A nanobody against this nucleotidyltransferase from Verrucomicrobiota faces a surface of mixed chemistry, with phenylalanines and methionines close to charged side chains. Covering greasy groups pays, but burying a polar group without a partner costs, and the binder has to manage both in one pose.

The target: MKNKHTILQIIRGIEPEIRDFGVANLWMFGSAARDETIIHDVDFLVEFVDRPSFMAFMNLKFFLEEKIGMPVDLFTKQSCPDRFMRRIKSDLLHVA

The starting nanobody: QVQLQESGGGLVQAGGSLRLSCAVSGSIFIPYATDWYRQAPGKQRELVASLLSDGSTEYADSVKGRFTITRDNAKNTVYLQMNSLKPEDTAVYYCHAAYPNLGRPGNFIHYWGQGTQVTVSS

This is the structural model for those sequences.
């Protein structure tokens, strides 16, 4: 299990690879972004440059899981309703 | 509860064929996608084929033209036909289903089978 600081260092080290998936923006949120004592999953909100294929979305999810070594929940910005976005807004940390 | 059960793995000589089956039970909903993944020892997990709910298919470049994913609606079973097998195709193959996560929009609920070994000898 990794903490917020370690997760952020990993993400910065793989930023070029993240861009290769067609990612325009990546945010972390939830317990990892709040740096809680116990972090089971890492939540990311992703915005792609163009609409991704399902395979591209899943490949990004698994790439992040492999590099971080923790389960990743990946959410596309375009698929999230306004109510959900308002709920997570205060947690959002732009990481790429 | 959704359960996925793979079958059809085994040992085959290079150039041969296998058909994997994934039987889906325990769901009244249609998944957004039913997929095949593979993982060889010491390698990262690879998504090789996806069948989406609208009937469209997606394939990894490494298997295009050799693998075909199909569905038998009567049996609620998804198949992976693997032709022209190479030693590099040796892996544990996992069936996976992604369902819309109604409680967390923009996310999926993921179900996995336990895997079936495919070994391609030279």
């Amino acid at each position: 299990m990794k903490n917020k600081h370690t997760i952020l260092q990993i993400i910065r080290g793989i930023e070029p690879e993240i861009r290769d998936f067609g990612v325009a923006n990546l945010w972390m949120f939830g317990s990892a972004a709040r740096d809680e004592t116990i972090i089971h999953d890492v939540d990311f909100l992703v915005e792609f440059v163009d609409r991704p294929s399902f395979m591209a979305f899943m490949n990004l999810k698994f790439f992040l899981e492999e590099k971080i070594g923790m389960p990743v929940d990946l959410f596309t910005k375009q698929s999230c309703p306004d109510r959900f976005m308002r709920r997570i807004k205060s947690d959002l940390l732009h990481v790429a | 509860q959704v359960q996925l059960q793979e079958s059809g793995g085994g040992l085959v000589q290079a150039g041969g064929s296998l058909r994997l089956s994934c039987a889906v039970s325990g769901s009244i909903f249609i998944p957004y996608a039913t997929d095949w993944y593979r993982q060889a020892p010491g390698k990262q997990r690879e998504l090789v084929a996806s069948l989406l709910s609208d009937g469209s298919t997606e394939y990894a470049d490494s298997v295009k033209g050799r693998f075909t994913i199909t569905r038998d609606n009567a049996k609620n079973t998804v198949y992976l036909q693997m032709n022209s097998l190479k030693p590099e195709d040796t892996a544990v193959y996992y069936c996976h289903a992604a369902y819309p996560n109604l409680g967390r929009p923009g996310n999926f609920i993921h179900y996995w089978g336990q895997g079936t070994q495919v070994t391609v000898s030279s």

All structures and binding outcomes here are computed, not measured. Numbering runs sequentially along each chain rather than following an antibody scheme. Every edit is to the binder and is compared with the parent, the best design so far.

## E58I

Where does E58I rank against the parent in predicted binding? Far below it. In CDR2, the binder's E58 rests against target S53 and hydrogen-bonds to the backbone of target F54 and M55. Isoleucine cannot make those bonds, which may be why no reliable pose emerges.

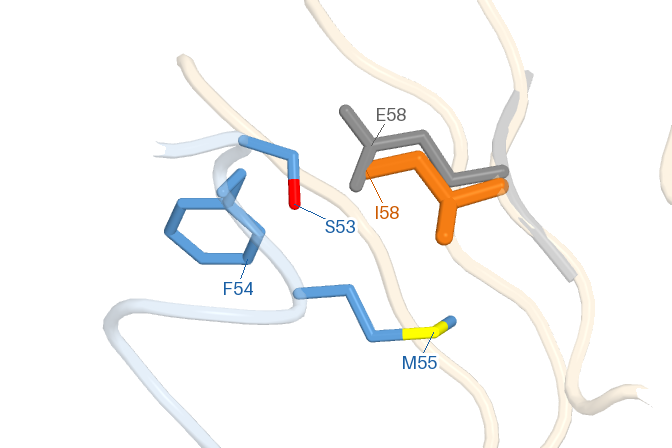
E58I laid onto the parent's pose near target S53, F54 and M55, with the old side chain gray, the new one orange and the target blue. In every panel, a dashed line is a polar contact in that particular model; the discussion ignores those that don't recur across predictions.

## R104G

Does R104G raise, lower or preserve predicted binding? It roughly preserves it. This CDR3 arginine forms salt bridges with target D43 and D73 and lies against F75, while glycine only grazes target S79. Neighboring loop contacts go too, yet the arginine seems dispensable. The parent stays.

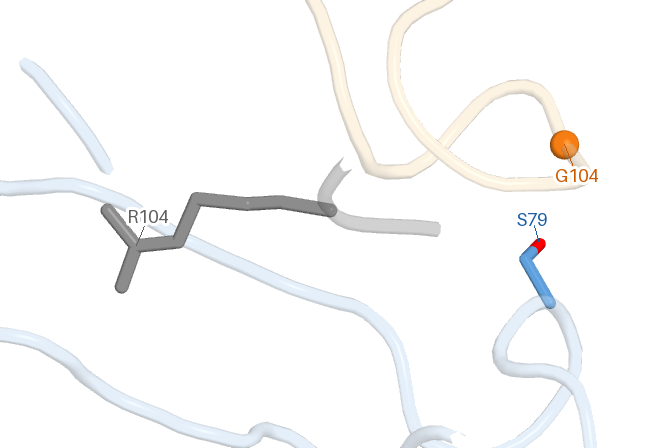
R104G near target S79, with the old binder laid onto the new pose.

## Y32V

Is Y32V expected to at least match the parent? No, it falls short. The CDR1 tyrosine sits against target F54, and with valine the pose becomes uncertain. A short, branched side chain probably cannot replace that ring.

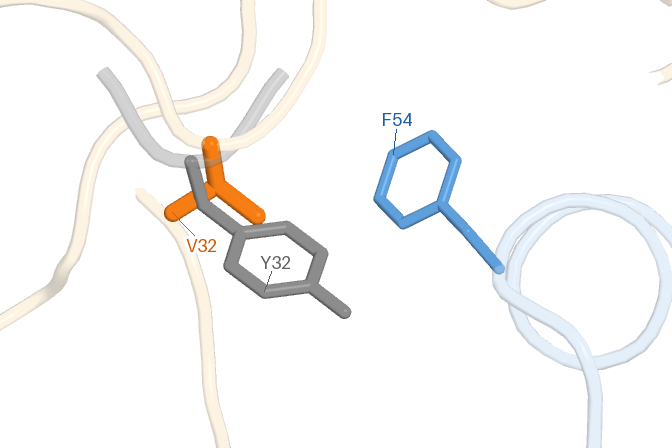
Y32V beside target F54.

## I28S+F29S

Would I28S+F29S be a predicted upgrade? No, more of a wash. Neither CDR1 position has a lasting target contact before or after, so their greasy side chains appear to add little.

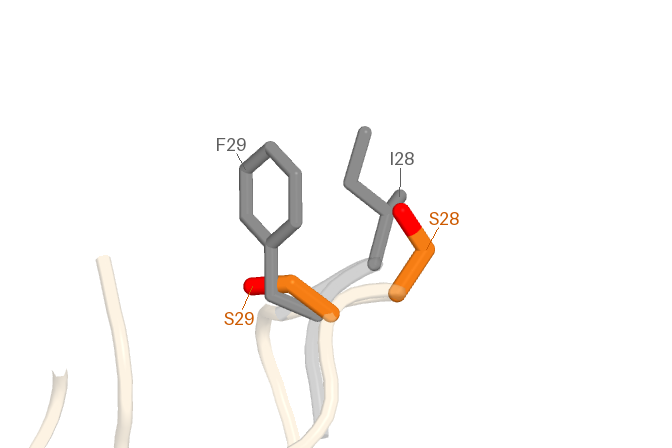
I28S+F29S, with no target residue close enough to draw.

## D35V

Is predicted binding diminished by D35V? No, it is enhanced. Both residues at this CDR1 position touch target F54, but valine probably suits the ring better than a charge that must shed water.

The surroundings shift too. Binder L47 gains target N59 and F62, binder S50 meets target M55, and binder E58 trades its backbone bonds for a hydrogen bond to target S53. D35V is carried forward.

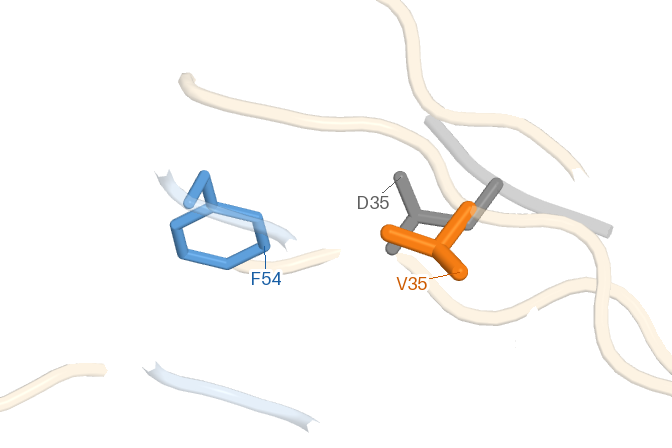
D35V beside target F54.

## L52R+E58W

If the parent acquires L52R+E58W, which way does predicted binding move? Sharply downward, with no dependable pose. In CDR2, a charge replaces the leucine against target F54, and a bulky ring replaces the glutamate bonded to target S53. Either could be responsible.

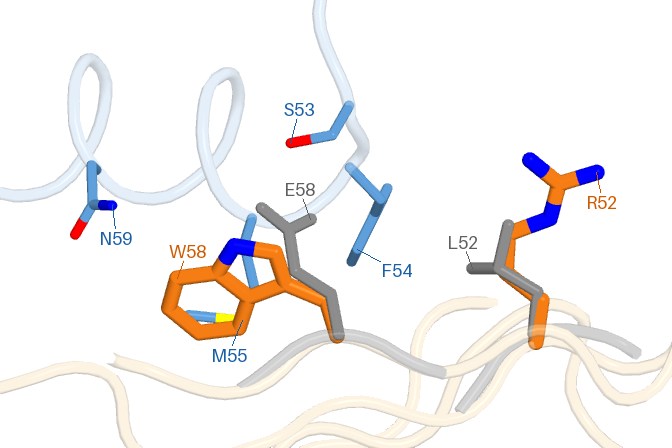
L52R+E58W laid onto the parent's pose near target S53, F54, M55 and N59.

## E58Q+G106P

How does E58Q+G106P compare with the parent? It is predicted to rank lower. Glutamine keeps the glutamate's contacts with target S53 and M55. In CDR3, proline presses on target S79, C80, P81 and F84, where glycine only skimmed the surface.

However, binder N107 loses its hydrogen bond to the target L74 backbone, and binder W112 leaves target F62. Proline may distort the loop, though the edits are not separated.

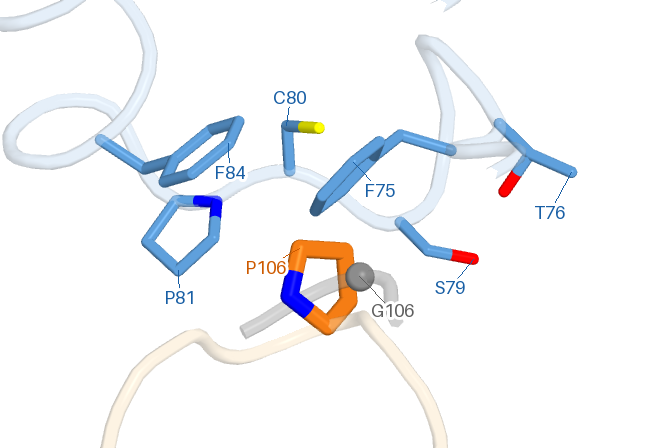
G106P near target F75, T76, S79, C80, P81 and F84.

## Y59T

What does Y59T do to modelled binding? It leaves it about the same. Tyrosine and threonine alike just brush target M55 from CDR2, so the ring seems to matter little.

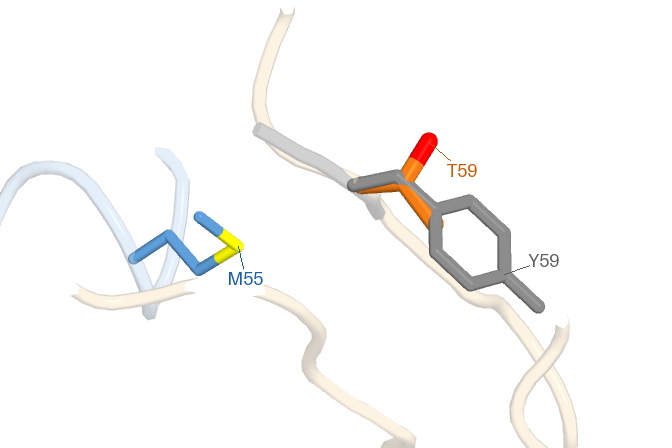
Y59T near target M55.

## S50L+G106I

Does S50L+G106I clear the bar set by the parent? No, it is predicted to fall far short, and its pose is unreliable. The CDR2 serine fits against target M55, and the CDR3 glycine lies lightly along target L74 to T76, S79 and C80. Added bulk could crowd either spot.

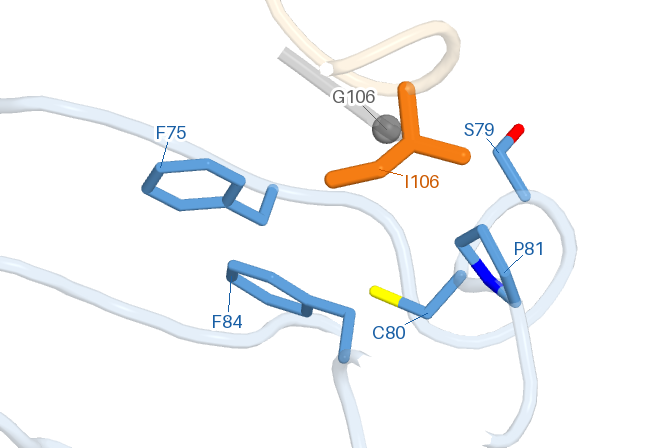
G106I near target F75, S79, C80, P81 and F84.

## H110W

Would swapping in H110W be an upgrade? No, a predicted downgrade. The CDR3 histidine lies on target M58 and K61, whereas tryptophan takes M58 and F54. Binder S50, H96 and A98 lose their contacts with target M55, M58 and F54 respectively, suggesting that the larger ring displaces its neighbors.

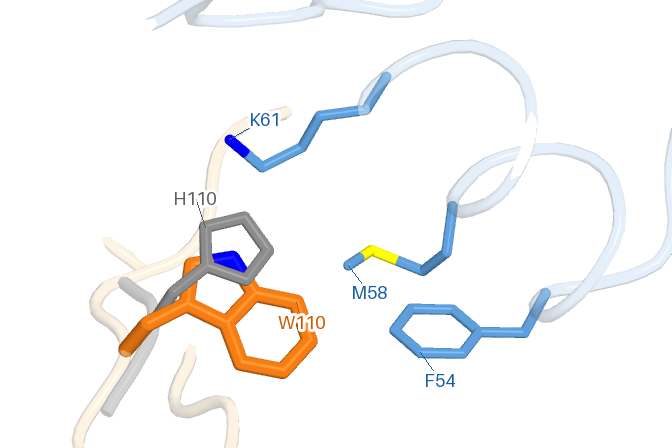
H110W among target F54, M58 and K61.

## N107G

Does N107G weaken computed binding? No, it strengthens it. The CDR3 asparagine bonds to the target L74 backbone and rests on F75, both of which glycine hardly reaches. In exchange, the backbone of binder G103 hydrogen-bonds to target R87, and binder R104 and P105 settle on target F84. Glycine's flexibility plausibly lets the loop seat better. N107G joins the parent.

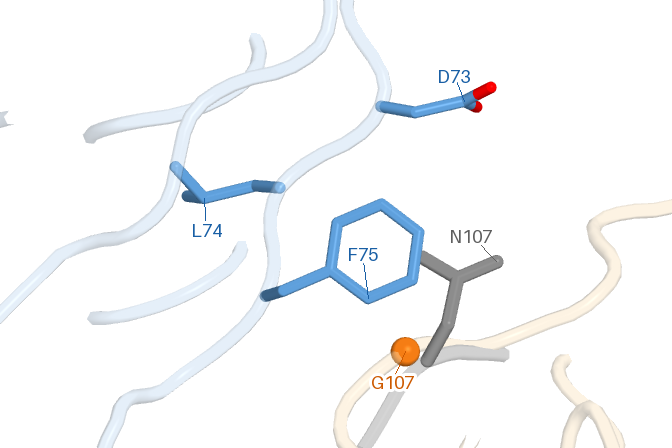
N107G near target D73, L74 and F75.

## T34I

With T34I, which direction is binding expected to take? Upward. Neither side chain at this CDR1 position keeps a target contact, so contacts do not explain the gain. Isoleucine might steady the fold beside binder A33 and V35. The edit is kept.

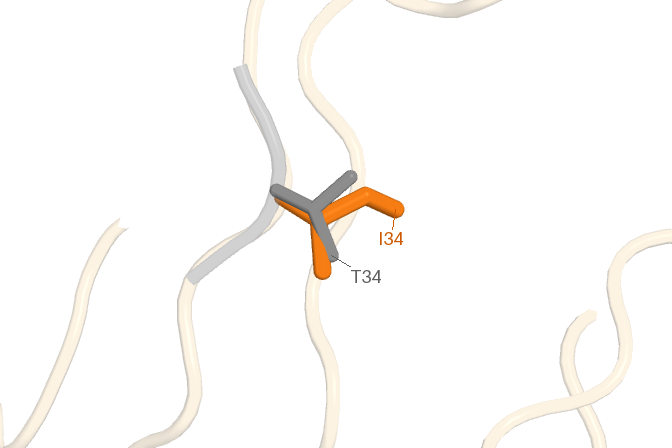
T34I, with no target residue near enough to show.

## H110Y

Where does H110Y stand in predicted binding? Level with the parent, which stays. Tyrosine keeps the histidine's hold on target M58 and K61, while binder H96 loses touch with target M58. This ring seems easier to accommodate than tryptophan.

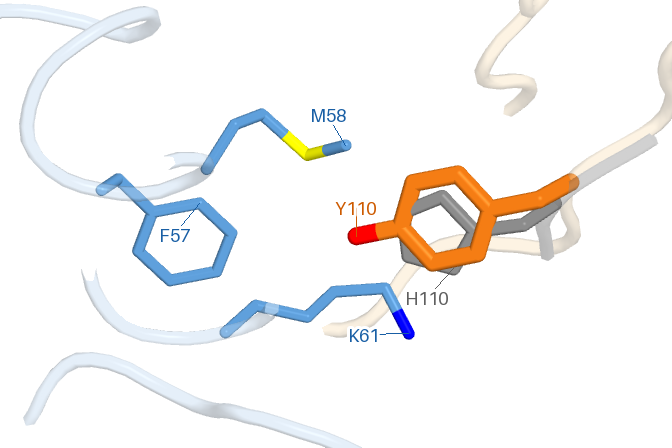
H110Y among target F57, M58 and K61.

## F108T+H110D

Consider F108T+H110D: is modelled binding raised, lowered or preserved? It is greatly lowered. Threonine gives up the phenylalanine's packing on target F54 and F57. Aspartate leaves target M58 and scarcely meets K61, despite their opposite charges. Stripping these CDR3 rings probably uncovers the greasy helix, though the blame cannot be divided.

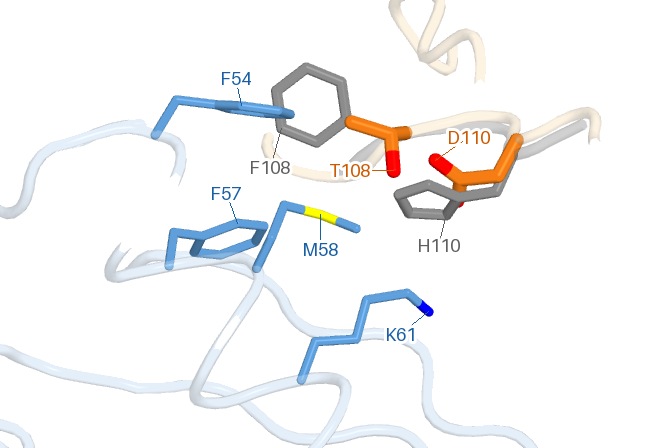
F108T+H110D near target F54, F57, M58 and K61.

## S50L+H110W

Is S50L+H110W predicted to be at least as good as the parent? No, it is worse. Both larger residues add target F54 to their existing contacts, and binder E58 regains its backbone bonds. But binder V35 and A98 lose target F54, and binder H96 loses target M58. As with H110W alone, bulk appears to displace existing packing.

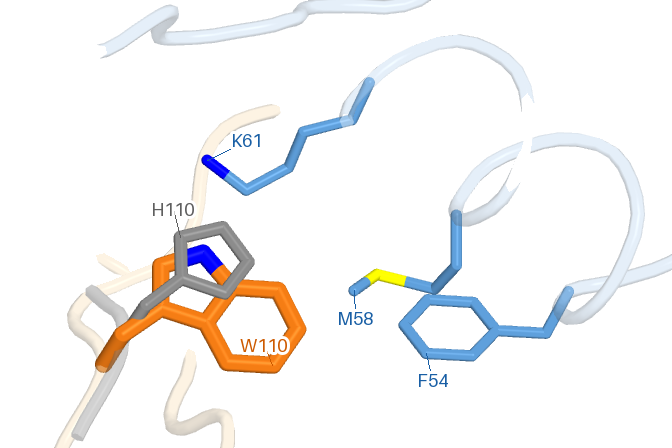
H110W beside target F54, M58 and K61.

## H96I

Would H96I improve predicted binding? No, it comes out about even and is not kept. At the base of CDR3, histidine touches target M58 and isoleucine touches target F62 instead, apparently an even trade.

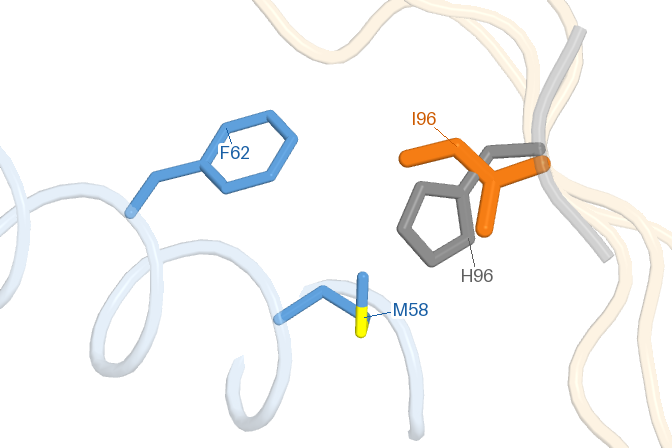
H96I near target M58 and F62.

## H96I+H110Y

Does predicted binding suffer with H96I+H110Y? No, it improves, although each edit alone was neutral. Binder I96 takes target F62 in place of M58, while binder Y110 covers target M58 and K61. The pair may be complementary: tyrosine costs H96 its contact, but isoleucine has another partner. Both edits are kept.

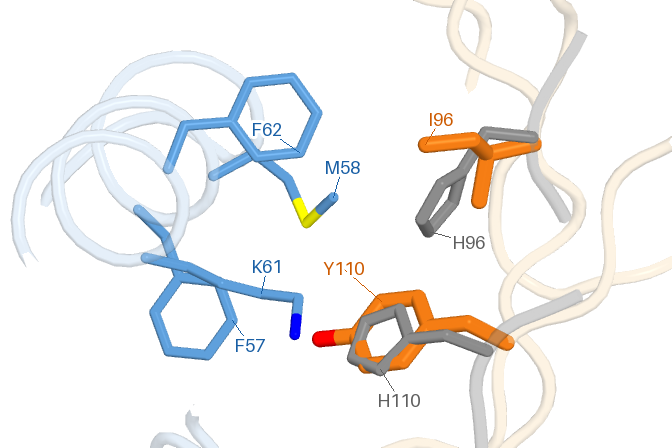
H96I+H110Y among target F57, M58, K61 and F62.

## What this target wants

The best design is D35V+T34I+H96I+N107G+H110Y. It has a confidently modelled interface and is predicted to bind far better than the start.

Its sequence: QVQLQESGGGLVQAGGSLRLSCAVSGSIFIPYAIVWYRQAPGKQRELVASLLSDGSTEYADSVKGRFTITRDNAKNTVYLQMNSLKPEDTAVYYCIAAYPNLGRPGGFIYYWGQGTQVTVSS

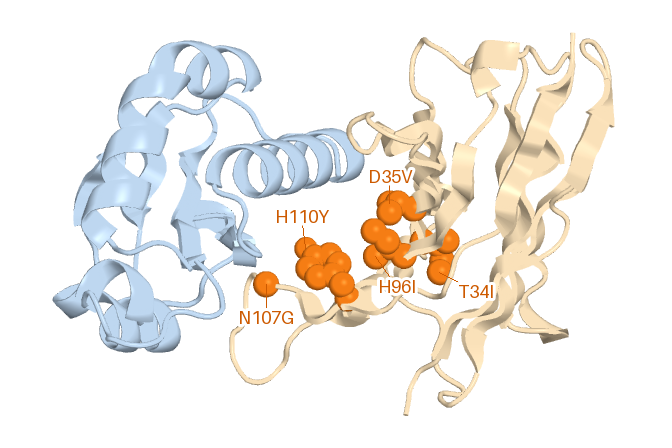
The final complex, with the target pale blue, the binder pale orange and side chains that differ from the start as orange spheres.

The predictions favor snug, mostly nonpolar cover for the target's helical face. Target F54 is central, surrounded by binder Y32, A33, V35, L52, A98 and F108. Target F62 is covered by binder Y37, R45, L47 and I96. Target M58 and K61 suit a medium-sized ring at binder position 110, preferably tyrosine paired with I96.

Around that core, the favored designs keep binder E58 hydrogen-bonding to target S53, and binder R45 forms salt bridges with target E65 and E66, though it was never edited. They also have isoleucine at binder position 34 and glycines at 106 and 107, with CDR3 reaching target F84 and R87. Binder positions 28, 29, 59 and 104 look tolerant.

The predictions argue against a charge beside target F54, a greasy residue at binder position 58, tryptophan at 110, and removing the rings that cover the helix. Enlarging binder S50 or G106 also looks risky, although both were changed only alongside other edits.